Student: The target is pectin lyase from Petromyces alliaceus: MTTIDVASNKTLVGLGFKGVIRGRGLRFVYGSSNVIIQDIHITDINPGYVWGGDAINMDGCDLIWIDHVKISLVGRQMTSMGCEFNGRVTISNTEFDGRTNHSATCDGHHYWTILGLGENDKVSFFNNWIHHTSGRSPDLGSVSTWHIFNNYWSNNTGHAFSVTPSLLF

The starting design is an 84-residue minibinder: HHHHGKQYKLKLLPMRRDGRPAYLMRLFEGPPGQDVDDDVPPVIKQEFAILEDAVRAARAIMRAHGVAEHRIAGFIAAVRRAAQ

Predicted starting complex, target first:
Amino acid sequence: MTTIDVASNKTLVGLGFKGVIRGRGLRFVYGSSNVIIQDIHITDINPGYVWGGDAINMDGCDLIWIDHVKISLVGRQMTSMGCEFNGRVTISNTEFDGRTNHSATCDGHHYWTILGLGENDKVSFFNNWIHHTSGRSPDLGSVSTWHIFNNYWSNNTGHAFSVTPSLLF
Amino acid sequence: HHHHGKQYKLKLLPMRRDGRPAYLMRLFEGPPGQDVDDDVPPVIKQEFAILEDAVRAARAIMRAHGVAEHRIAGFIAAVRRAAQ
């Protein structure tokens, strides 16, 4: 599986029929900064494989705004942060749609929703809709700062919000 | 340690066991990547009755793997907040 490494100082905006990225996720790494992603649907990333890939991976980035995005049908994390420090990240007005025929919890609900283990991350997470998930919505490691408000969780099973001190090394 | 060989995820969970405080430490090992699978048995699993024993053990593990001291301090601070 391949990903798209997003360069600094870019704005990616979906046009027309809701701009769709299929089969590949976006990666914000190696100091990528000052990026806006809007009105994009990211989907169909090897959903039948447990390590099939992430829709959005942030490891070593800053000033990232994910806005009005929809994520569905991924193999692993809808959003992941954990291997390298990030700076400021905003995720807003974004739909995390966990409906899948490939659920690890065997209930049609996606388990690996949001992994927030990045050290020193400063995340604003608001006005999002998280639904039909069965876990990790989000899974936070308590080593970063998350400002979470005005989100809507619906039709979920399992544990929606999880905080366990965790470190990747 | 981050990009070659093995990657690790260390978890330290304050919890209750038979109505008493307990602290569950688990270390997971996997190939380098974006995450380490914690849905499989950990390579180290140890339960402590005393927070400072759990902290000492976690610190020793992180030091043995070359984790920078400021990262260790941040993790320990997170554990202490969770134990409140």

How does it sit?

Tutor: Every structure and binding verdict here is computed, not measured. The binder's first strand pairs with the target, its Y8, L10 and L12 making backbone hydrogen bonds to target F169, L167 and P165. An acidic binder loop meets target R76 and R136. Helix 1 touches target F169, while helix 2 covers target P165 to L167. Each variant is compared with the reference, the best design so far.

Student: Binder loop residue G33 has no lasting target contact. Is G33K an upgrade?

Tutor: Yes, a predicted upgrade, and it enters the reference. The lysine lies against target W51, probably giving the ring a hydrocarbon surface that glycine lacks.

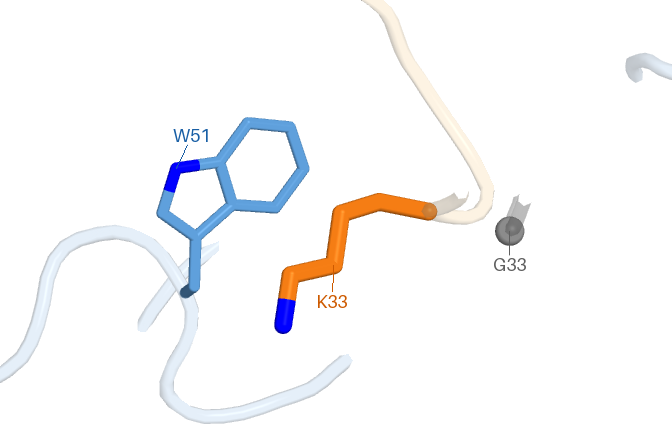
G33K beside target W51, with the old residue gray, the new orange and the target blue. The close-ups each come from a single predicted structure, whose polar contacts are dashed; only those that persist from model to model count as bonds in the text.

Student: Strand residue Q7 grazes target C83, L168 and F169, and G74 in helix 2 grazes target V143. Does Q7F with G74T hurt or help?

Tutor: Neither, in the prediction, so the reference stays. F7 meets target C83 and T74 meets target V143, but packing lost at binder K11 and D35 may offset that.

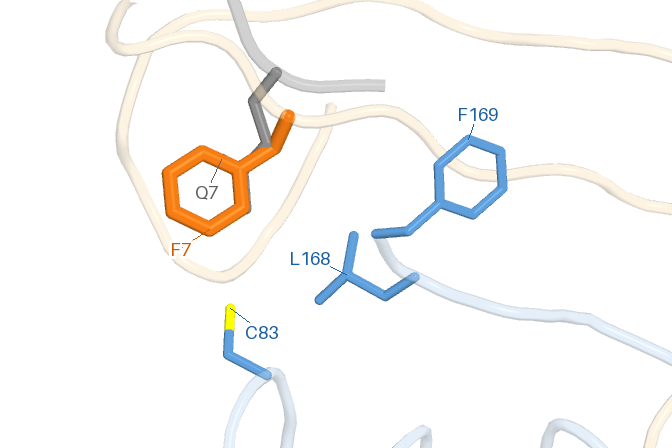
Q7F with target C83, L168 and F169.

Student: A78 in helix 2 rests on target S142. Is A78F a gain, loss or wash?

Tutor: A predicted loss. The ring reaches target G141, S142, V143 and P165, yet may be too bulky or rigid to sit comfortably there.

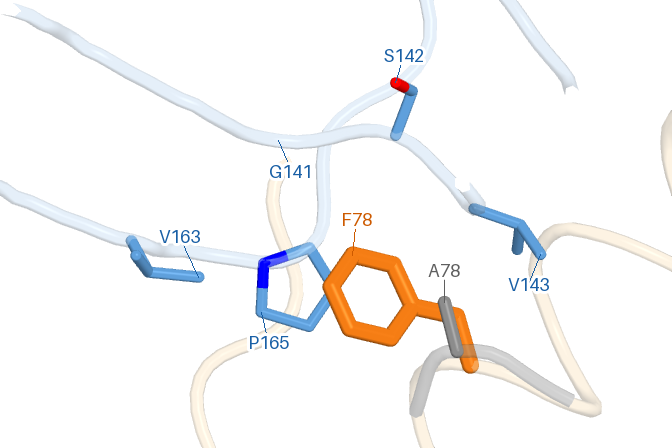
A78F among target G141, S142, V143 and P165.

Student: Strand residue Y8 meets target F169 through packing and a backbone hydrogen bond. With Y8R, is binding tightened or loosened?

Tutor: Seemingly neither, as modelled. Arginine keeps both interactions, which suggests the tyrosine ring is dispensable.

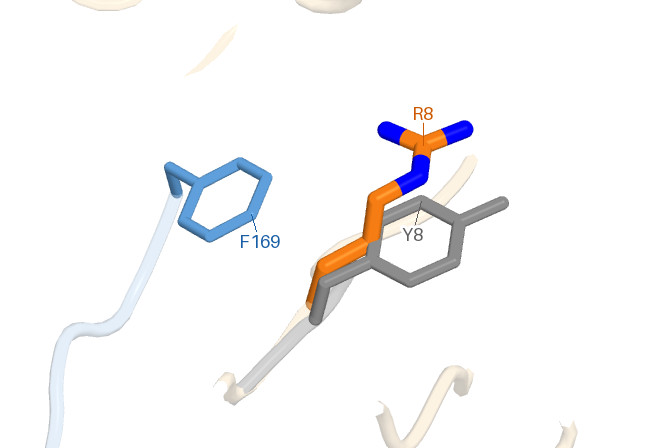
Y8R beside target F169.

Student: Loop residue D35 forms salt bridges with target R76 and R136, hydrogen-bonds to target Q77 and touches target W51 and L115. Is D35P an upgrade?

Tutor: No, a large predicted downgrade, and the binder can no longer be placed reliably. Proline removes the charge and constrains the backbone, so it probably dismantles an anchor.

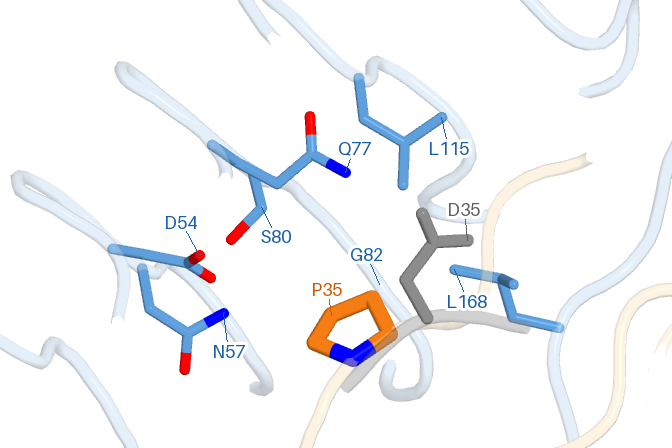
D35P with target D54, N57, Q77 and L115.

Student: Strand residue K9 touches target L117 and L168, near the target's likewise positive R136. Loop residue D39 touches and hydrogen-bonds to target Y111. Does K9R with D39W hurt or help?

Tutor: It helps predicted binding, and both replacements are kept. R9 remains near target R136 but adds a salt bridge to target D139 and a hydrogen bond to target S166. W39 settles against target T105, Y111 and W112. Arginine's reach, aromatic packing or both could be responsible.

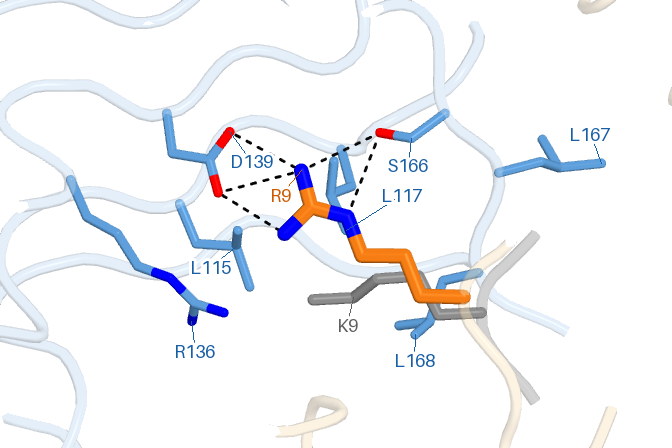
K9R with target L117, R136, D139 and S166.

Student: Binder Q7 now rests on target L168. Is Q7R a gain, loss or wash?

Tutor: A computed wash, so the reference is unchanged. Arginine touches the same leucine and finds no new partner.

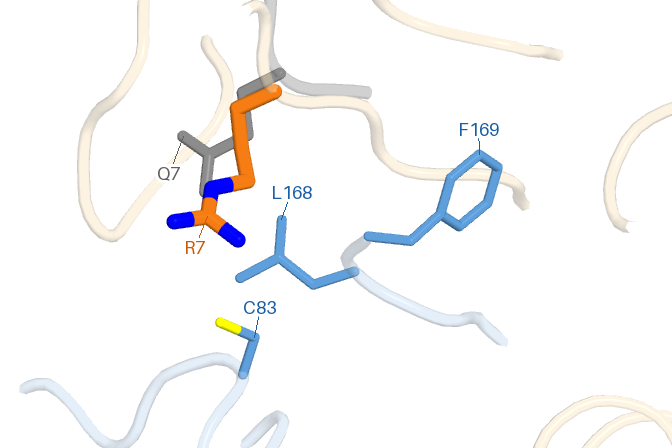
Q7R near target C83, L168 and F169.

Student: On the strand, Y8 pairs with target F169 and L13 touches target T164. Do Y8R and L13Q together tighten or loosen binding?

Tutor: Seemingly neither, by prediction. Both positions keep their contacts, and strand pairing through the backbone may explain the tolerance.

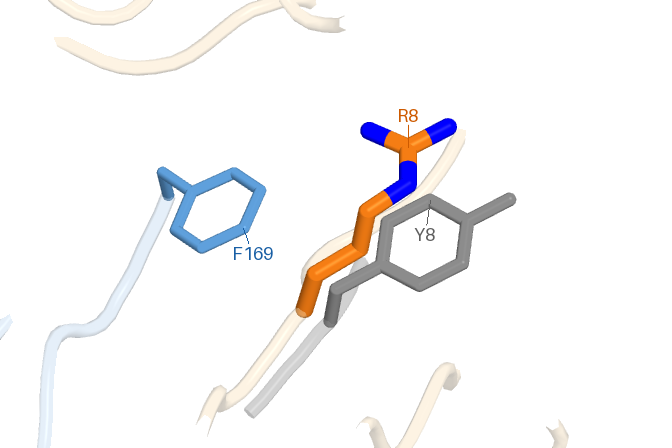
Y8R next to target F169.

Student: V67, in the loop between the helices, leans on target F169. Is V67I an upgrade?

Tutor: No, a predicted sideways move. Isoleucine keeps that contact while binder M62 loses it, so the extra methyl group may only reshuffle the packing.

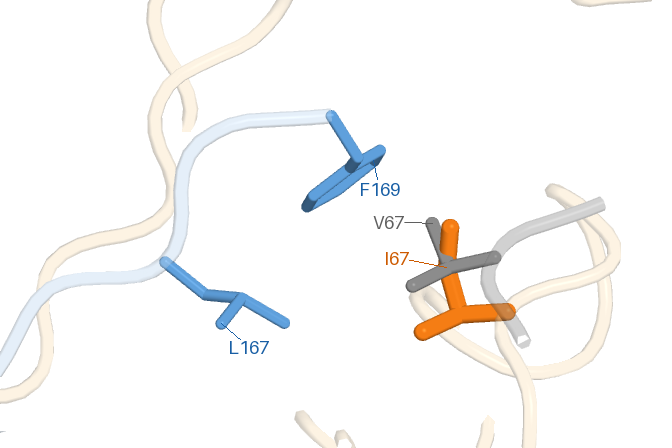
V67I with target L167 and F169.

Student: Does V67Y, at that same contact with target F169, hurt or help?

Tutor: It hurts predicted binding badly. Tyrosine touches target L167 and F169 and hydrogen-bonds to the target's L168 backbone, but binder Q7, M62 and R71 lose packing. The large ring probably crowds its surroundings.

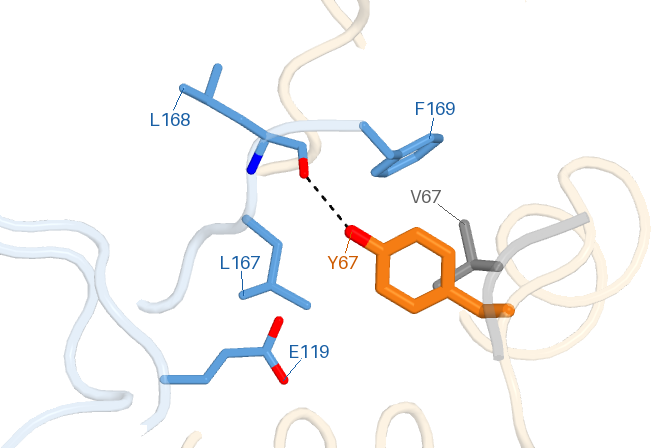
V67Y amid target E119, L167, L168 and F169.

Student: Loop residue Q34 has no stable partner in this reference. Is Q34D a gain, loss or wash?

Tutor: A wash, as computed. The aspartate sits near negative target D59, while binder D37 gains a salt bridge to target R76, perhaps balancing the repulsion.

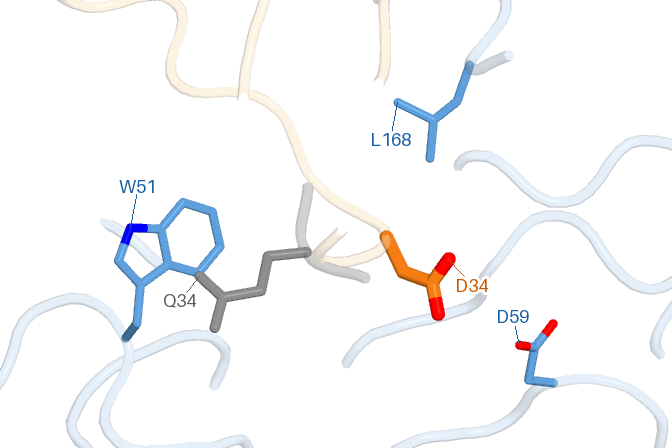
Q34D with target W51, D59 and L168.

Student: Loop residue D38 hydrogen-bonds to target Y111 and forms a salt bridge with target R136, close to the target's negative D139. With D38G, is binding tightened or loosened?

Tutor: Loosened, by the look of the prediction. Glycine holds no lasting contact, and binder W39 slips off target Y111. The aspartate's bonds apparently outweigh the nearby repulsion.

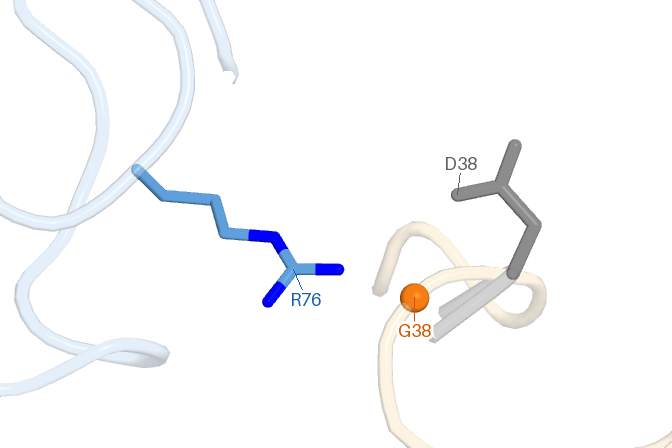
D38G and target R76, with the old binder overlaid on the new pose.

Student: Strand residue K11 touches target T164 and S166. R71 in helix 2 forms a salt bridge with target E119, touches target L167 and hydrogen-bonds to the target's L168 backbone. Is K11R with R71A an upgrade?

Tutor: No, a large predicted downgrade. Both new residues merely brush the target. Losing the R71 network is a plausible cause, though K11R may share the blame.

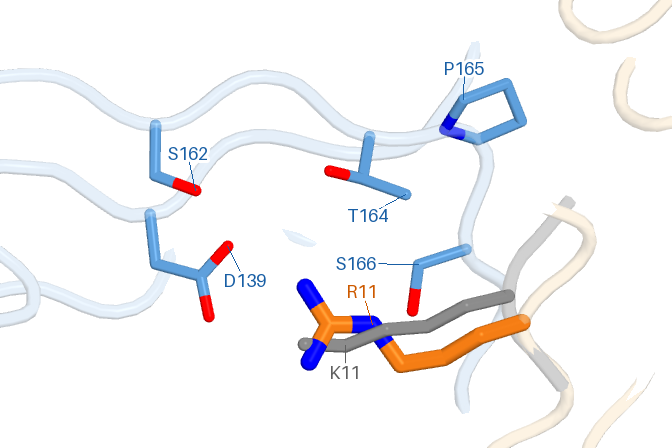
K11R near target D139, T164, P165 and S166.

Student: In helix 2, H70 skims target F85, and F75 covers target P165, S166 and L167. Does H70F with F75Q hurt or help?

Tutor: It hurts, by prediction. F70 finds no steady partner, while Q75 keeps some packing and hydrogen-bonds to the target's P165 backbone. That bond may not repay the lost hydrophobic cover, but neither replacement is isolated.

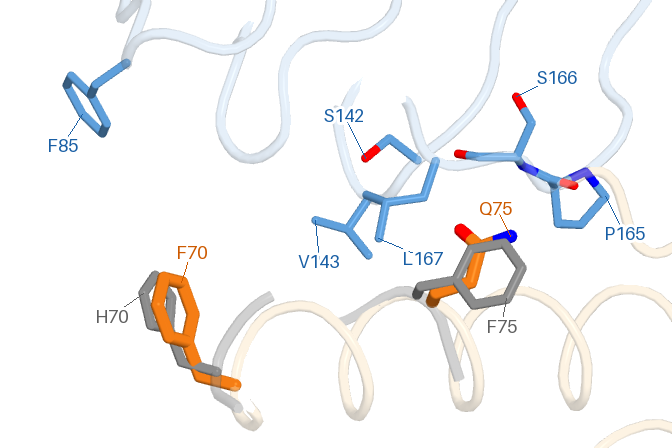
F75Q and H70F with target F85, P165, S166 and L167.

Student: Binder L13 touches target T164, and binder A78 touches target S142. Is L13Q with A78L a gain, loss or wash?

Tutor: A predicted gain, and both carry forward. Q13 keeps its contact, and L78 spans target S142, V143 and P165. Leucine may fit where phenylalanine is too bulky. L13Q also appears in an earlier neutral pair, which hints at A78L without isolating it.

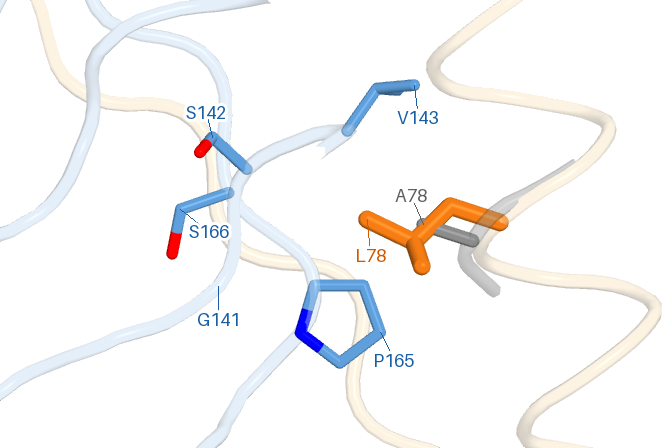
A78L among target G141, S142, V143 and P165.

Student: In the binder loop, Q34 now hydrogen-bonds to target D59 and W39 touches target A104. Do Q34D and W39D together tighten or loosen binding?

Tutor: Loosened, going by the model. D34 lies near negative target D54 and D59. D39 reaches target W51 and forms a salt bridge with target R76, but binder R9 loses its bridge to target D139. Repulsion and the missing tryptophan could both contribute.

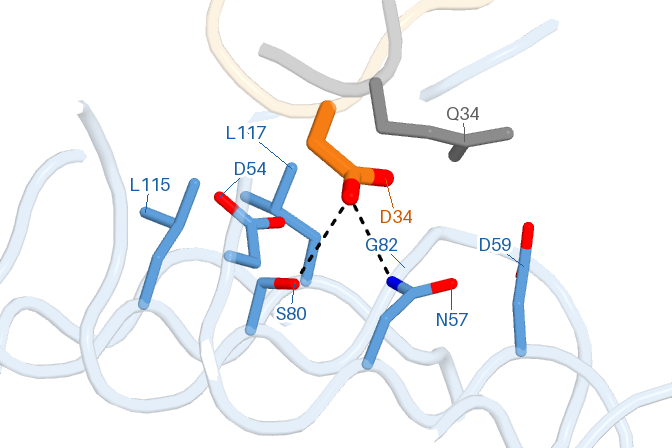
Q34D with target D54, N57 and D59.

Student: Binder Y8 still pairs with target F169. Is Y8W an upgrade?

Tutor: No, a sideways move in the prediction. Tryptophan keeps the packing and backbone bond, again suggesting that the side chain matters little.

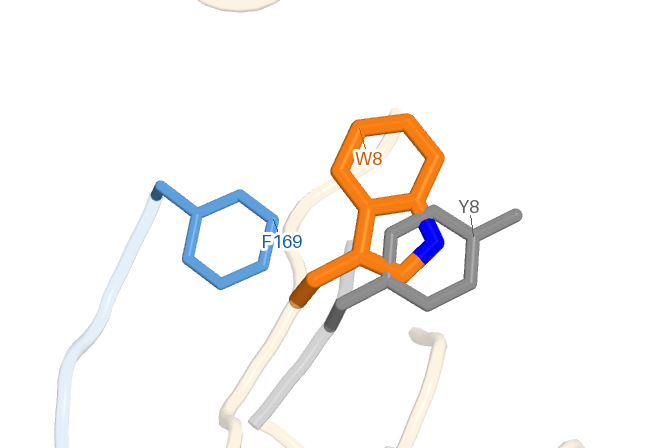
Y8W beside target F169.

Student: Binder Q7 now touches target L168 and hydrogen-bonds to the target's F169 backbone. Does Q7R hurt or help this reference?

Tutor: It helps predicted binding and is kept. Arginine gives up that bond and lies across target C83 and L168. The contacts don't fully explain this, since F7 also reaches target C83 in a neutral variant. Given the earlier Q7R wash, the benefit seems to depend on the surrounding design.

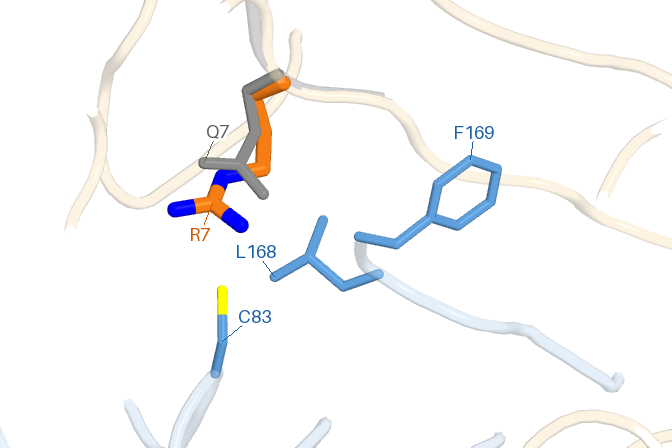
Q7R against target C83, L168 and F169.

Student: Which design is best overall?

Tutor: This last one, predicted to bind far better than the start. It carries Q7R, K9R, L13Q, G33K, D39W and A78L: HHHHGKRYRLKLQPMRRDGRPAYLMRLFEGPPKQDVDDWVPPVIKQEFAILEDAVRAARAIMRAHGVAEHRIAGFIALVRRAAQ

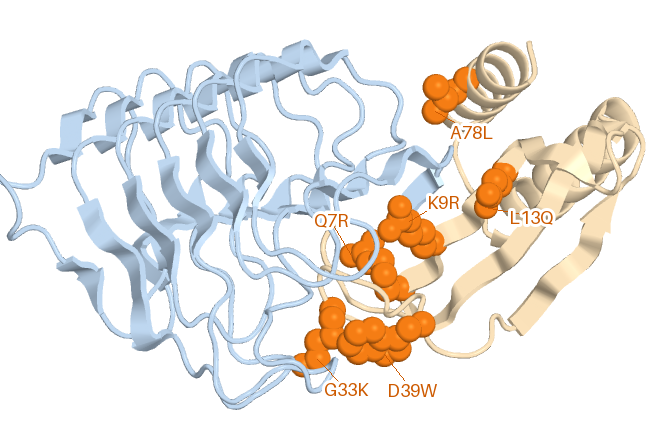
The final complex, target pale blue and binder pale orange, with changed side chains as orange spheres.

Student: What does this target want from a binder?

Tutor: The predictions favor a strand paired with the target through the backbone of binder positions 8, 10 and 12, with some side-chain freedom at 8. In the binder loop, they favor aspartates at 35 and 38 facing the target's arginines, and lysine at 33 against target W51. Arginine at 7 helps in the final setting.

Paired replacements give less direct support for binder R9 near target D139, an aromatic residue at 39, R71 near target E119, and hydrophobic F75 and L78 over target P165.

The predictions disfavor proline at 35, glycine at 38, aspartates at both 34 and 39, and large rings at 67 or 78, where medium aliphatic side chains fare better despite touching less of the target.